Shaping a minibinder against a bacterial cytochrome P460 domain-containing protein

We begin with an 85-residue minibinder of three helices, which rests its first helix, its third helix and a loop against the target, a bacterial cytochrome P460 domain-containing protein.

Here is the starting binder: MSDKSLKQKIMEVVFYLMSLVEEDGKESYFDLEPTDENYKKIKEAFKKIEEIYKEYNIDMMKDFKKAWKIIYKAFLKRYEEAKKQ

And here is the target: MKWFPMMLLALALAPLGVSAADAPVAPNGIALFGDYRSWEVIAPSYREDKNHIRVVLGNPAAVKAMRAKVRPMPDGAVLAKVAWTVRKHPDFPVATVPDSFAQVEFMVKDTAKYKDTGGWGFARFVGNSYKPYGKDAGFVMECFGCHTPVKGNDYLFTGYAQVP

Here is the predicted structure of the unmutated complex.
């Protein structure tokens, strides 16, 4: 979708897609952050077991903290991890490139609200329809469980892939 | 042969749990089929968690164990209900 800015502009116009008022909501109450598409890149990664290309994006508070190498992340920091399936580029087959959108996952820092999960709220939205993941709020324990090994880095696997 | 770091041991348990869900054809640990085979596998994962916890007894392992214990208890509930049929 080359015109995600047009979809963001549509929030002020007649609905043609997802709007803030209609944003999908995860079972724990976290709504999709539709503006994540405009956020700054923190770091890419490749996930071999899923054969996914992934990119972590951050809102301004998250990016500021990442650049400053601040841990723990401040309240209000939000990370979005976007995942795509992959394919070989048809004109340059030694390159592995994104094929289709798989999901977006959010980590939302609020130390008071998410006390039970290290100060982080988790949400996942699957496929082009942004279908909320999980049957009930308990889904967060899957996310938290996998992130606990990096508690010493504020539950974050990613660093900042800074360019000079 | 070098000794594995604590983080490597923990990550091996994480990868084992991830593969269990994938092998069962599921996206969620809460959807893991309550079969005798899956019971053996998830119980083995928790045995490894307990061994690591006893060896190191660090704050990180408390949060890890808490999160996965919730998942394990949810599985046990489904397993016990399946056995009543």
């Amino acid at each position: 979708m080359k015109w995600f800015p047009m979809m963001l502009l549509a929030l002020a116009l007649a609905p043609l897609g997802v709007s803030a008022a209609d944003a999908p909501v995860a079972p724990n109450g976290i709504a999709l952050f539709g503006d994540y598409r405009s956020w700054e890149v923190i770091a890419p990664s490749y996930r071999e077991d899923k054969n996914h290309i992934r990119v972590v994006l951050g809102n301004p508070a998250a990016v500021k903290a990442m650049r400053a190498k601040v841990r723990p992340m401040p309240d209000g920091a939000v990370l979005a991890k976007v995942a795509w399936t992959v394919r070989k580029h048809p004109d340059f087959p030694v390159a592995t490139v994104p094929d289709s959108f798989a999901q977006v996952e959010f980590m939302v820092k609020d130390t008071a609200k998410y006390k039970d999960t290290g100060g982080w709220g988790f949400a996942r939205f699957v496929g082009n329809s942004y279908k909320p993941y999980g049957k009930d709020a308990g889904f967060v324990m899957e996310c938290f469980g996998c992130h606990t090994p990096v508690k010493g880095n504020d539950y974050l696997f990613t660093g900042y892939a800074q360019v000079p | 042969m070098s000794d594995k770091s604590l983080k490597q041991k923990i990550m091996e348990v994480v990868f084992y749990l991830m593969s269990l869900v994938e092998e069962d054809g599921k996206e969620s640990y809460f959807d893991l089929e309550p079969t005798d085979e899956n019971y053996k596998k998830i119980k083995e994962a928790f045995k490894k968690i307990e061994e690591i916890y006893k060896e190191y007894n660090i704050d990180m392992m408390k949060d890890f164990k808490k999160a996965w214990k919730i998942i394990y208890k949810a599985f046990l509930k489904r397993y016990e209900e399946a056995k009543k049929q």

On binder helix 1, I10 and M11 lean on target P149. Binder loop residues S28, Y29 and F30 gather around target E142. Binder helix 3 follows the target helix running through M141 to T148, with binder W68 lying over target G145 and C146. Every structure and every effect on binding here comes from computation, not experiment. Each trial alters the best design so far, which we call the baseline, and changes always name binder residues.

Trial 1. We start with M18L+Y29I+F64A+K66L. M18 grazes target R47 and D49, Y29 holds target E142 through a backbone hydrogen bond, F64 covers target T148 and P149, and K66 bonds to the backbone of target D116. The binder bearing these changes is predicted to stick worse than the baseline. No reliable placement emerges, so we can only suspect that alanine leaves a gap where the ring was.

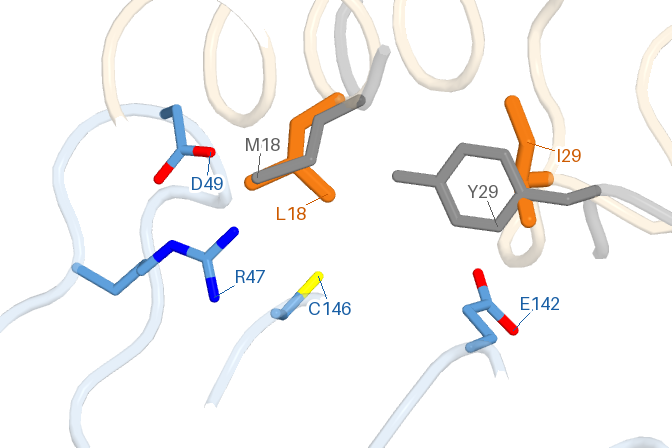
Y29I and M18L are shown with target R47, D49, E142 and C146, with old side chains gray, new ones orange and target residues blue. The close-ups each come from a single predicted structure, whose polar contacts are dashed; a bond that most other predictions lack is treated as absent in the text.

Trial 2. M60I+D63S+F64S+I70M falls entirely on helix 3. M60 and F64 rest on target T148 and P149, and I70 on target M141. D63 touches target F144 and T148, with a salt bridge to target K151 and a hydrogen bond to target Y155. Predicted affinity after these changes is greatly reduced. The binder's position is uncertain, but the small serines plausibly strip this face of both packing and charge pairing.

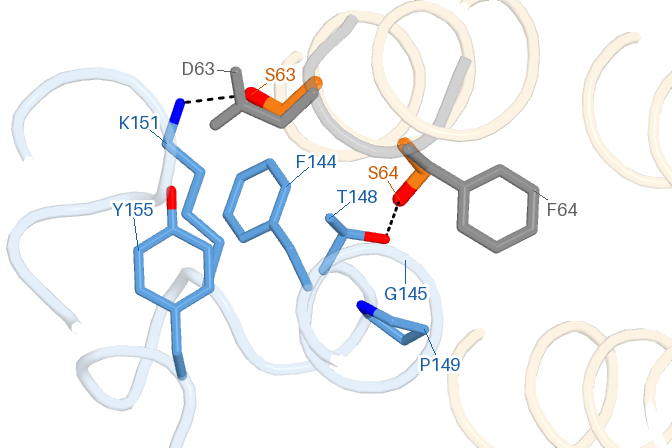
D63S and F64S appear with target F144, T148, P149, K151 and Y155.

Trial 3. Next is M18N+S28Y+M60L+F64H. S28 hydrogen-bonds to target E142, M18 skims target R47 and D49, and M60 and F64 share target T148 and P149. Compared with the baseline, this set produces looser predicted binding. Without a dependable model of the complex, contacts cannot tell us why.

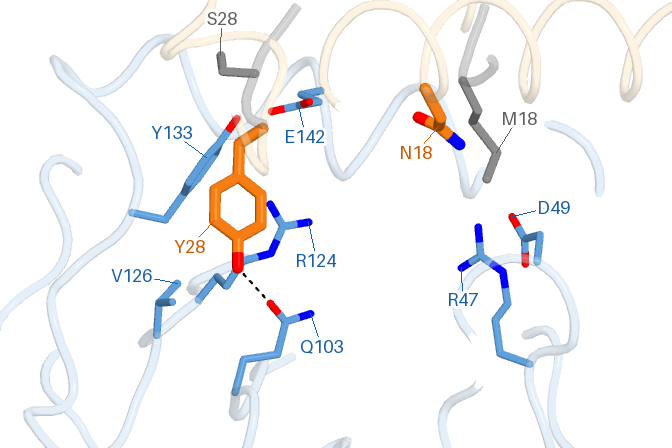
S28Y and M18N appear with target R47, D49, Y133 and E142.

Trial 4. Now take V14F+M18K+S28V+F64L. V14 lightly brushes target C146 and P149, while M18, S28 and F64 sit as just described. The variant is predicted to bind worse, again with no trustworthy placement. Every trial so far replaces F64, which suggests its ring matters, although none tests it alone.

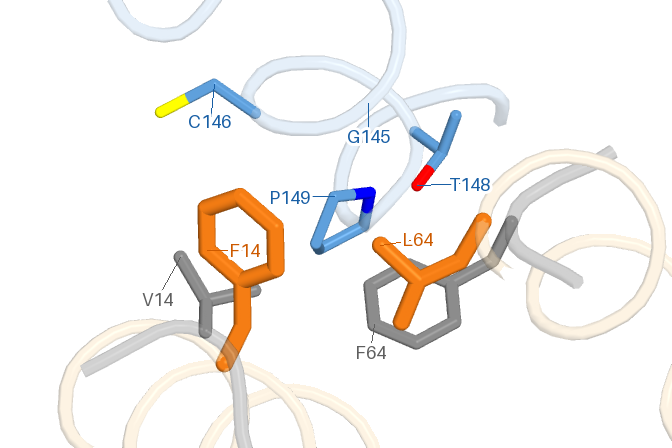
F64L and V14F appear with target G145, C146, T148 and P149.

Trial 5. Consider I10E+Y29V+M60Q+K66R. I10 touches target P149, Y29 holds target E142, M60 meets target T148 and P149, and K66 bonds to target D116. The binder bearing these changes is predicted to stick far better, and it becomes the baseline. E10, V29 and R66 keep their predecessors' contacts, while Q60 has no stable partner. Elsewhere, binder K7, V14 and S28 gain target P149, C146 and Y133 respectively, though binder D59 and D63 lose contacts. Perhaps the whole binder settles more favorably; no single change can take the credit.

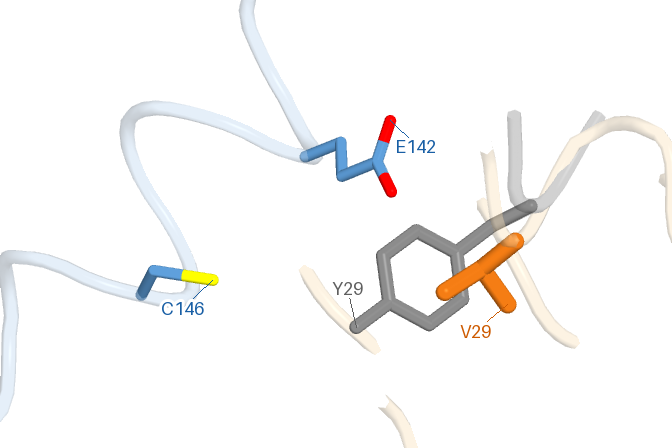
Y29V appears with target E142 and C146.

Trial 6. In V14L+E27R, the old valine rests on target C146, and the glutamate hovers near target R124, Y133 and E142. Computed affinity drops sharply. L14 still meets target C146, R27 only grazes target V126 and E142, and binder D31 loses its salt bridge to target K135. Leucine may crowd its site, or a positive charge may sit poorly near target R124.

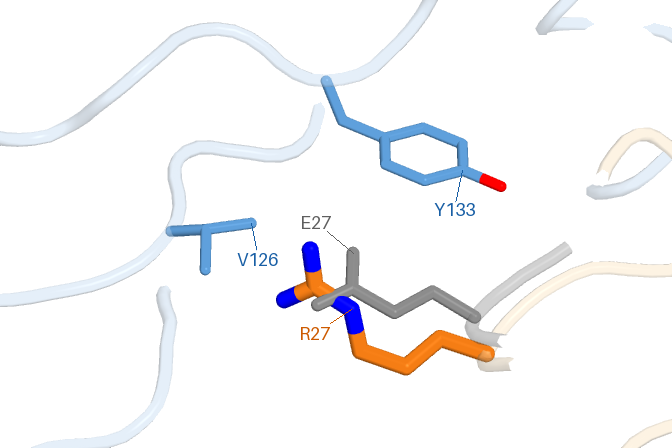
E27R appears with target V126 and Y133.

Trial 7. We turn to V14P+S28H+D63P+I71V. V14 touches target C146, S28 hydrogen-bonds to target Y133 and E142, D63 engages target F144 and K151, and I71 touches target E142. Against the baseline, this produces far looser predicted binding. H28 loses the serine's hydrogen bonds and P63 the salt bridge, while V71 adds target M141. Both prolines land in helices, which they probably distort, since proline cannot donate a backbone hydrogen bond.

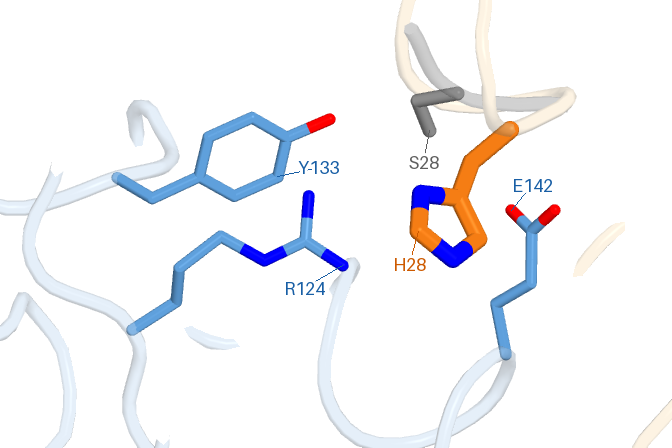
S28H appears with target R124, Y133 and E142.

Trial 8. K7Q+V21I alters helix 1, where K7 lies against target P149 and V21 has no regular partner. The variant is predicted to bind about as well, and the baseline stays. Q7 keeps the contact, and I21 just reaches target E142. Position 7 apparently needs no positive charge to lie against proline.

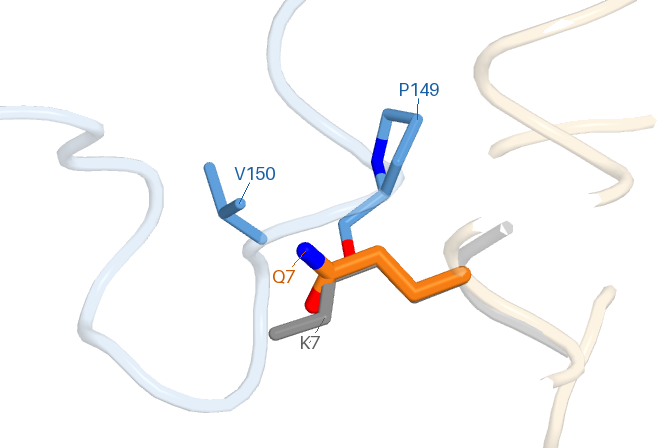
K7Q appears with target P149 and V150.

Trial 9. Now comes M11L+E27V+V29R+D59Y. M11 touches target P149 and F157, and V29 makes the backbone hydrogen bond to target E142. E27 only skims target R124, Y133 and E142, as D59 does target K151. This binder is predicted to stick far worse. R29 gains a salt bridge to target E142 but loses the backbone bond. Binder F64 also leaves target P149, and binder W68 loses its bond to target G145. The new charge pair seems a poor trade for that fit.

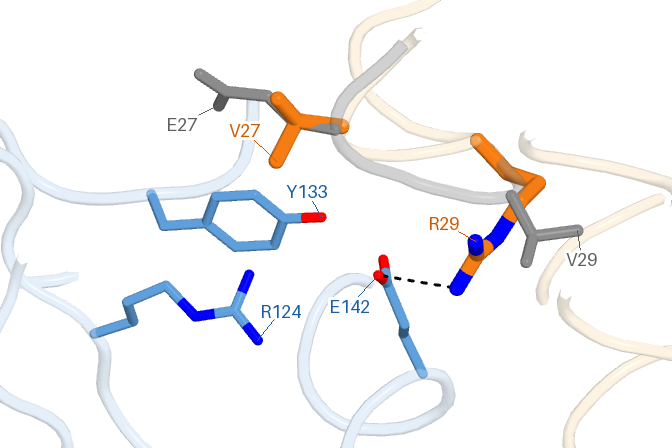
V29R and E27V appear with target R124, Y133 and E142.

Trial 10. With L20V+I71V, we change a helix 1 leucine that has no lasting target contact and a helix 3 isoleucine resting on target E142. Predicted affinity improves, and both changes enter the baseline. V20 stays off the target, while V71 touches target M141 as well as E142. Binder E27 now pairs with target K50, binder W68 reaches target E142, and binder D31 swaps target K135 for Y133. The shorter side chain at 71 may let the helices nestle together, though V20 could contribute indirectly.

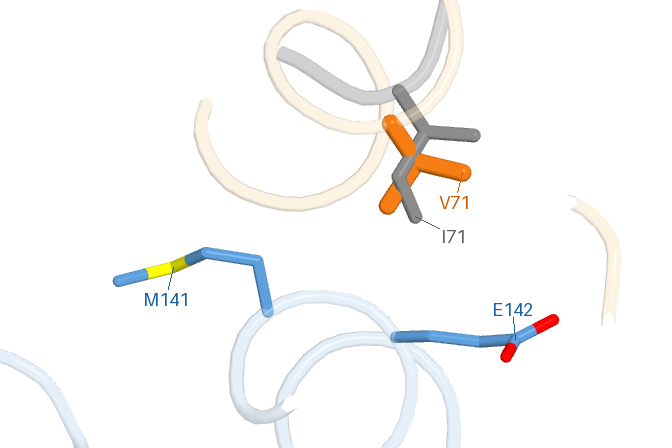
I71V appears with target M141 and E142.

Trial 11. K7M+V71Q replaces the lysine on target P149 and the valine on target M141 and E142. Compared with the baseline, it produces far looser modelled binding. M7 keeps its contact, and Q71 hydrogen-bonds to the backbone of target M141. But binder V29 releases target E142, and binder E27 releases target K50. The longer, polar glutamine may be displacing the loop.

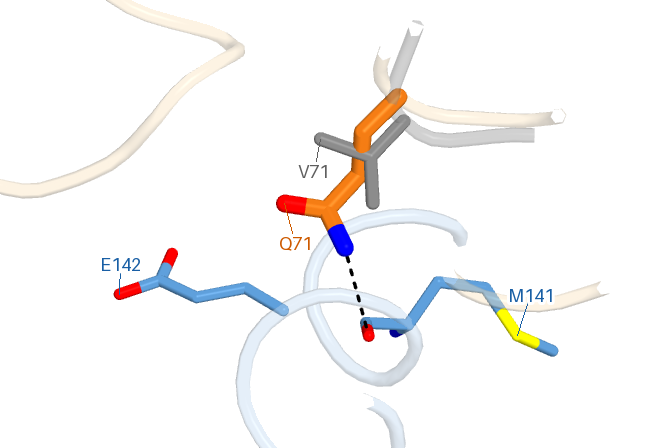
V71Q appears with target M141 and E142.

Trial 12. Next we have V29F+F64W+A67S+I70V. V29 holds target E142, F64 covers target T148 and P149, A67 meets target F144, and I70 meets target M141. The variant is predicted to bind far worse. F29, S67 and V70 all keep their partners, but W64 has no consistent contact. Tryptophan may simply not fit where phenylalanine does.

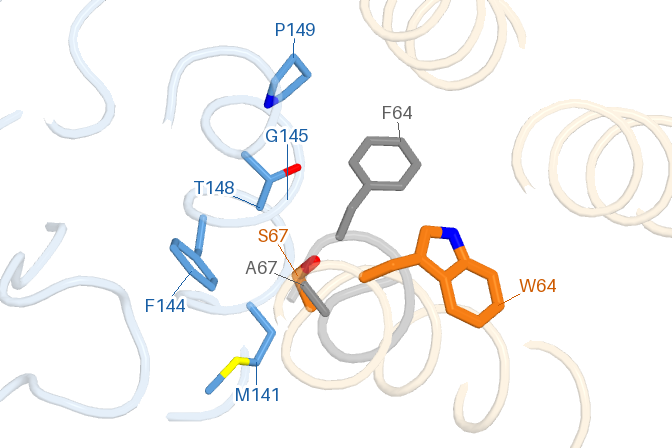
A67S and F64W appear with target F144, G145, T148 and P149.

Trial 13. In M18R+E22G+F30R+A67I, M18 skims target R47 and D49, E22 skims target D49, F30 lies on target G138, F139 and E142, and A67 on target F144. Expected affinity is greatly reduced. R30 forms a salt bridge with target D136, but R18 puts positive charge beside target R47, and binder S28 and W68 lose hydrogen bonds to target E142 and G145. Repulsion, crowding by I67 and a helix loosened by glycine are all plausible causes.

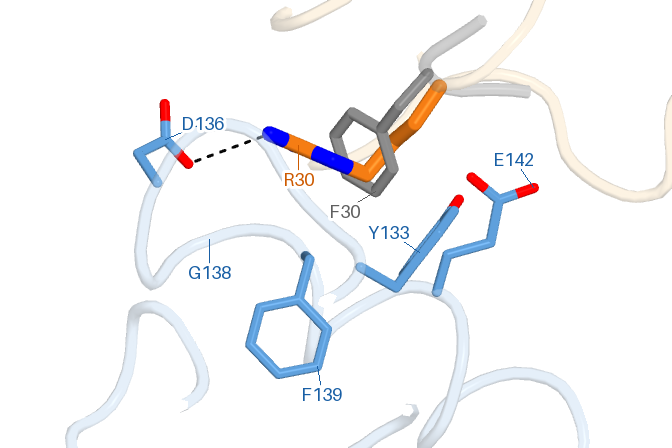
F30R appears with target D136, G138, F139 and E142.

Trial 14. Consider E12D+V21I+E22I+Y53A. Of the old residues, only E22 reaches the target, faintly, at target D49. The binder bearing these changes is predicted to stick better, and all four join the baseline. I22 rests on target D49 and K50, I21 brushes target E142, and binder M18 settles onto target R47. D12 and A53 stay off the interface. Removing a negative charge beside an aspartate and offering nonpolar surface to a lysine's stem could explain the gain, though E22I is not tested alone.

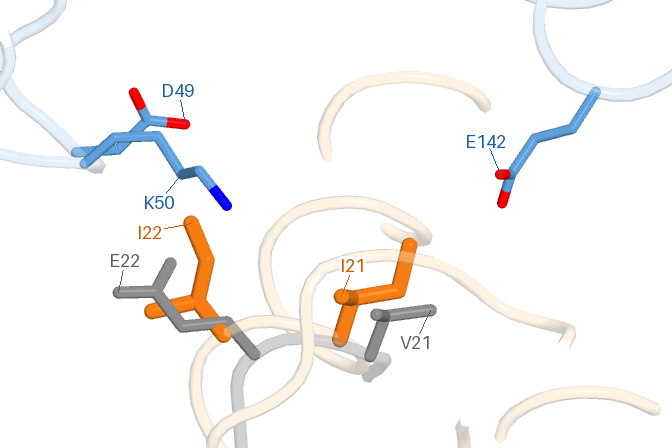
E22I and V21I appear with target D49, K50 and E142.

Trial 15. In Q8E+M18Q+I42V+F75L, only M18 has a regular partner, target R47. The variant is predicted to bind about as well, so the baseline stands. Q18 hydrogen-bonds to that arginine, and the other new residues stay clear of the target. A neutral polar contact seems able to stand in for methionine's packing.

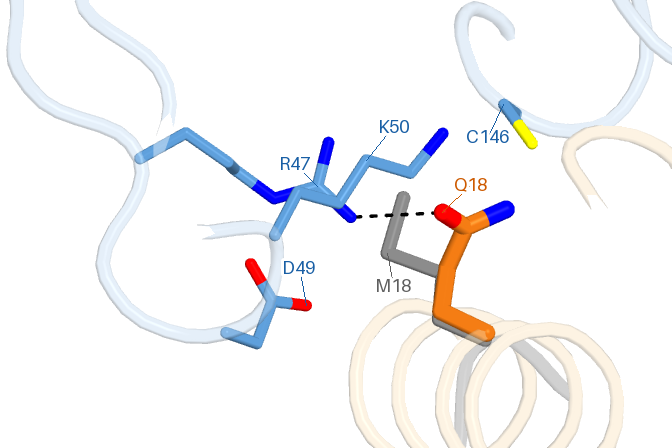
M18Q appears with target R47, D49, K50 and C146.

Trial 16. Now take M18I+S28K+F30Y+V71L. M18 rests on target R47, S28 bonds to target Y133 and E142, F30 lies on target F139 and E142, and V71 on target M141 and E142. This binder is predicted to stick far worse. Y30 gains hydrogen bonds and L71 keeps its partners, but K28 loses the serine's bonds, I18 shifts to target C146, and binder I22 leaves target D49 and K50. Those losses probably outweigh what tyrosine adds.

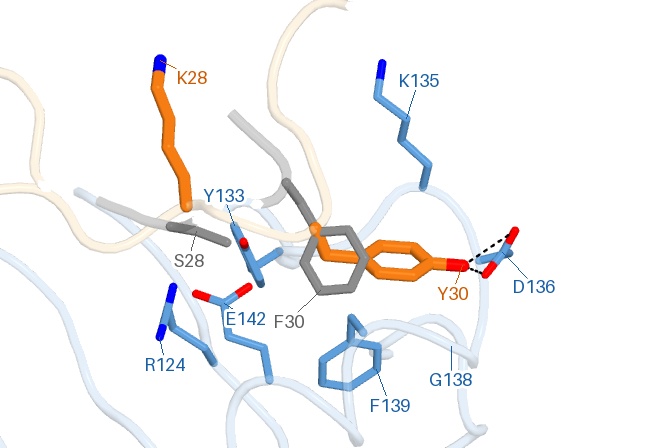
F30Y and S28K appear with target Y133, D136, G138, F139 and E142.

Trial 17. K7Q+E27D changes the lysine on target P149 and the glutamate paired with target K50. Compared with the baseline, it produces roughly equivalent predicted binding, and it is not carried forward. Both contacts survive, suggesting that either acid can reach the target lysine.

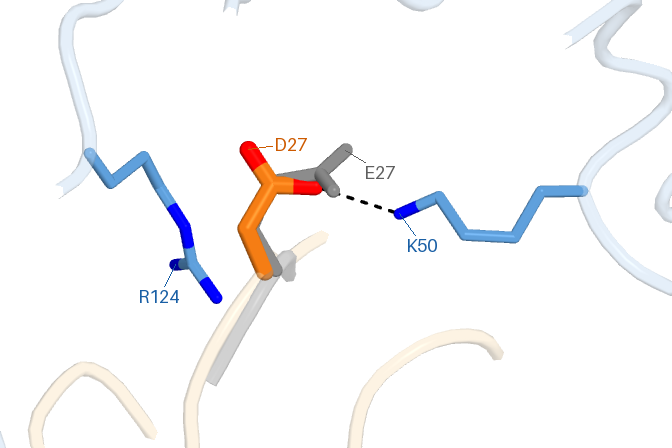
E27D appears with target K50 and R124.

The best design is therefore the one from trial 14, predicted to bind far better than the start, with a confidently modelled interface. It carries I10E+Y29V+M60Q+K66R, then L20V+I71V, then E12D+V21I+E22I+Y53A.

Here is its sequence: MSDKSLKQKEMDVVFYLMSVIIEDGKESVFDLEPTDENYKKIKEAFKKIEEIAKEYNIDQMKDFKRAWKIVYKAFLKRYEEAKKQ

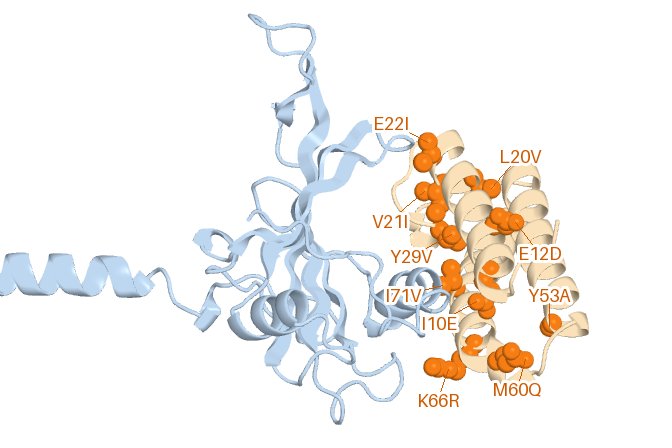
The final complex shows the target in pale blue and the binder in pale orange, with side chains that differ from the start as orange spheres.

So what does this target want? Because the changes come in groups, our answers are inferences. On binder helix 3, the predictions favor closely fitted nonpolar side chains: F64 on target T148 and P149, W68 over target G145 and C146, I70 on target M141, and a compact V71 on target M141 and E142. Beside them, binder D63 meets target F144 and binder R66 bonds to the backbone of target D116.

In the binder loop, they favor an acid at 27 for target K50, a small serine at 28 bonding to target Y133 and E142, a residue at 29 that preserves the backbone bond to target E142, and F30 against target F139. On binder helix 1, positions 7, 10 and 11 surround target P149 and a small V14 meets target C146. Methionine or glutamine at 18 suits target R47, and isoleucine at 22 suits target D49 and K50.

The predictions disfavor designs that replace binder F64 or S28, enlarge binder V14 or V71, put proline in the helices, or bring positive charge to binder positions 18 or 27 through 30. And a new salt bridge or hydrogen bond brings no predicted gain here when the surrounding fit is lost along the way.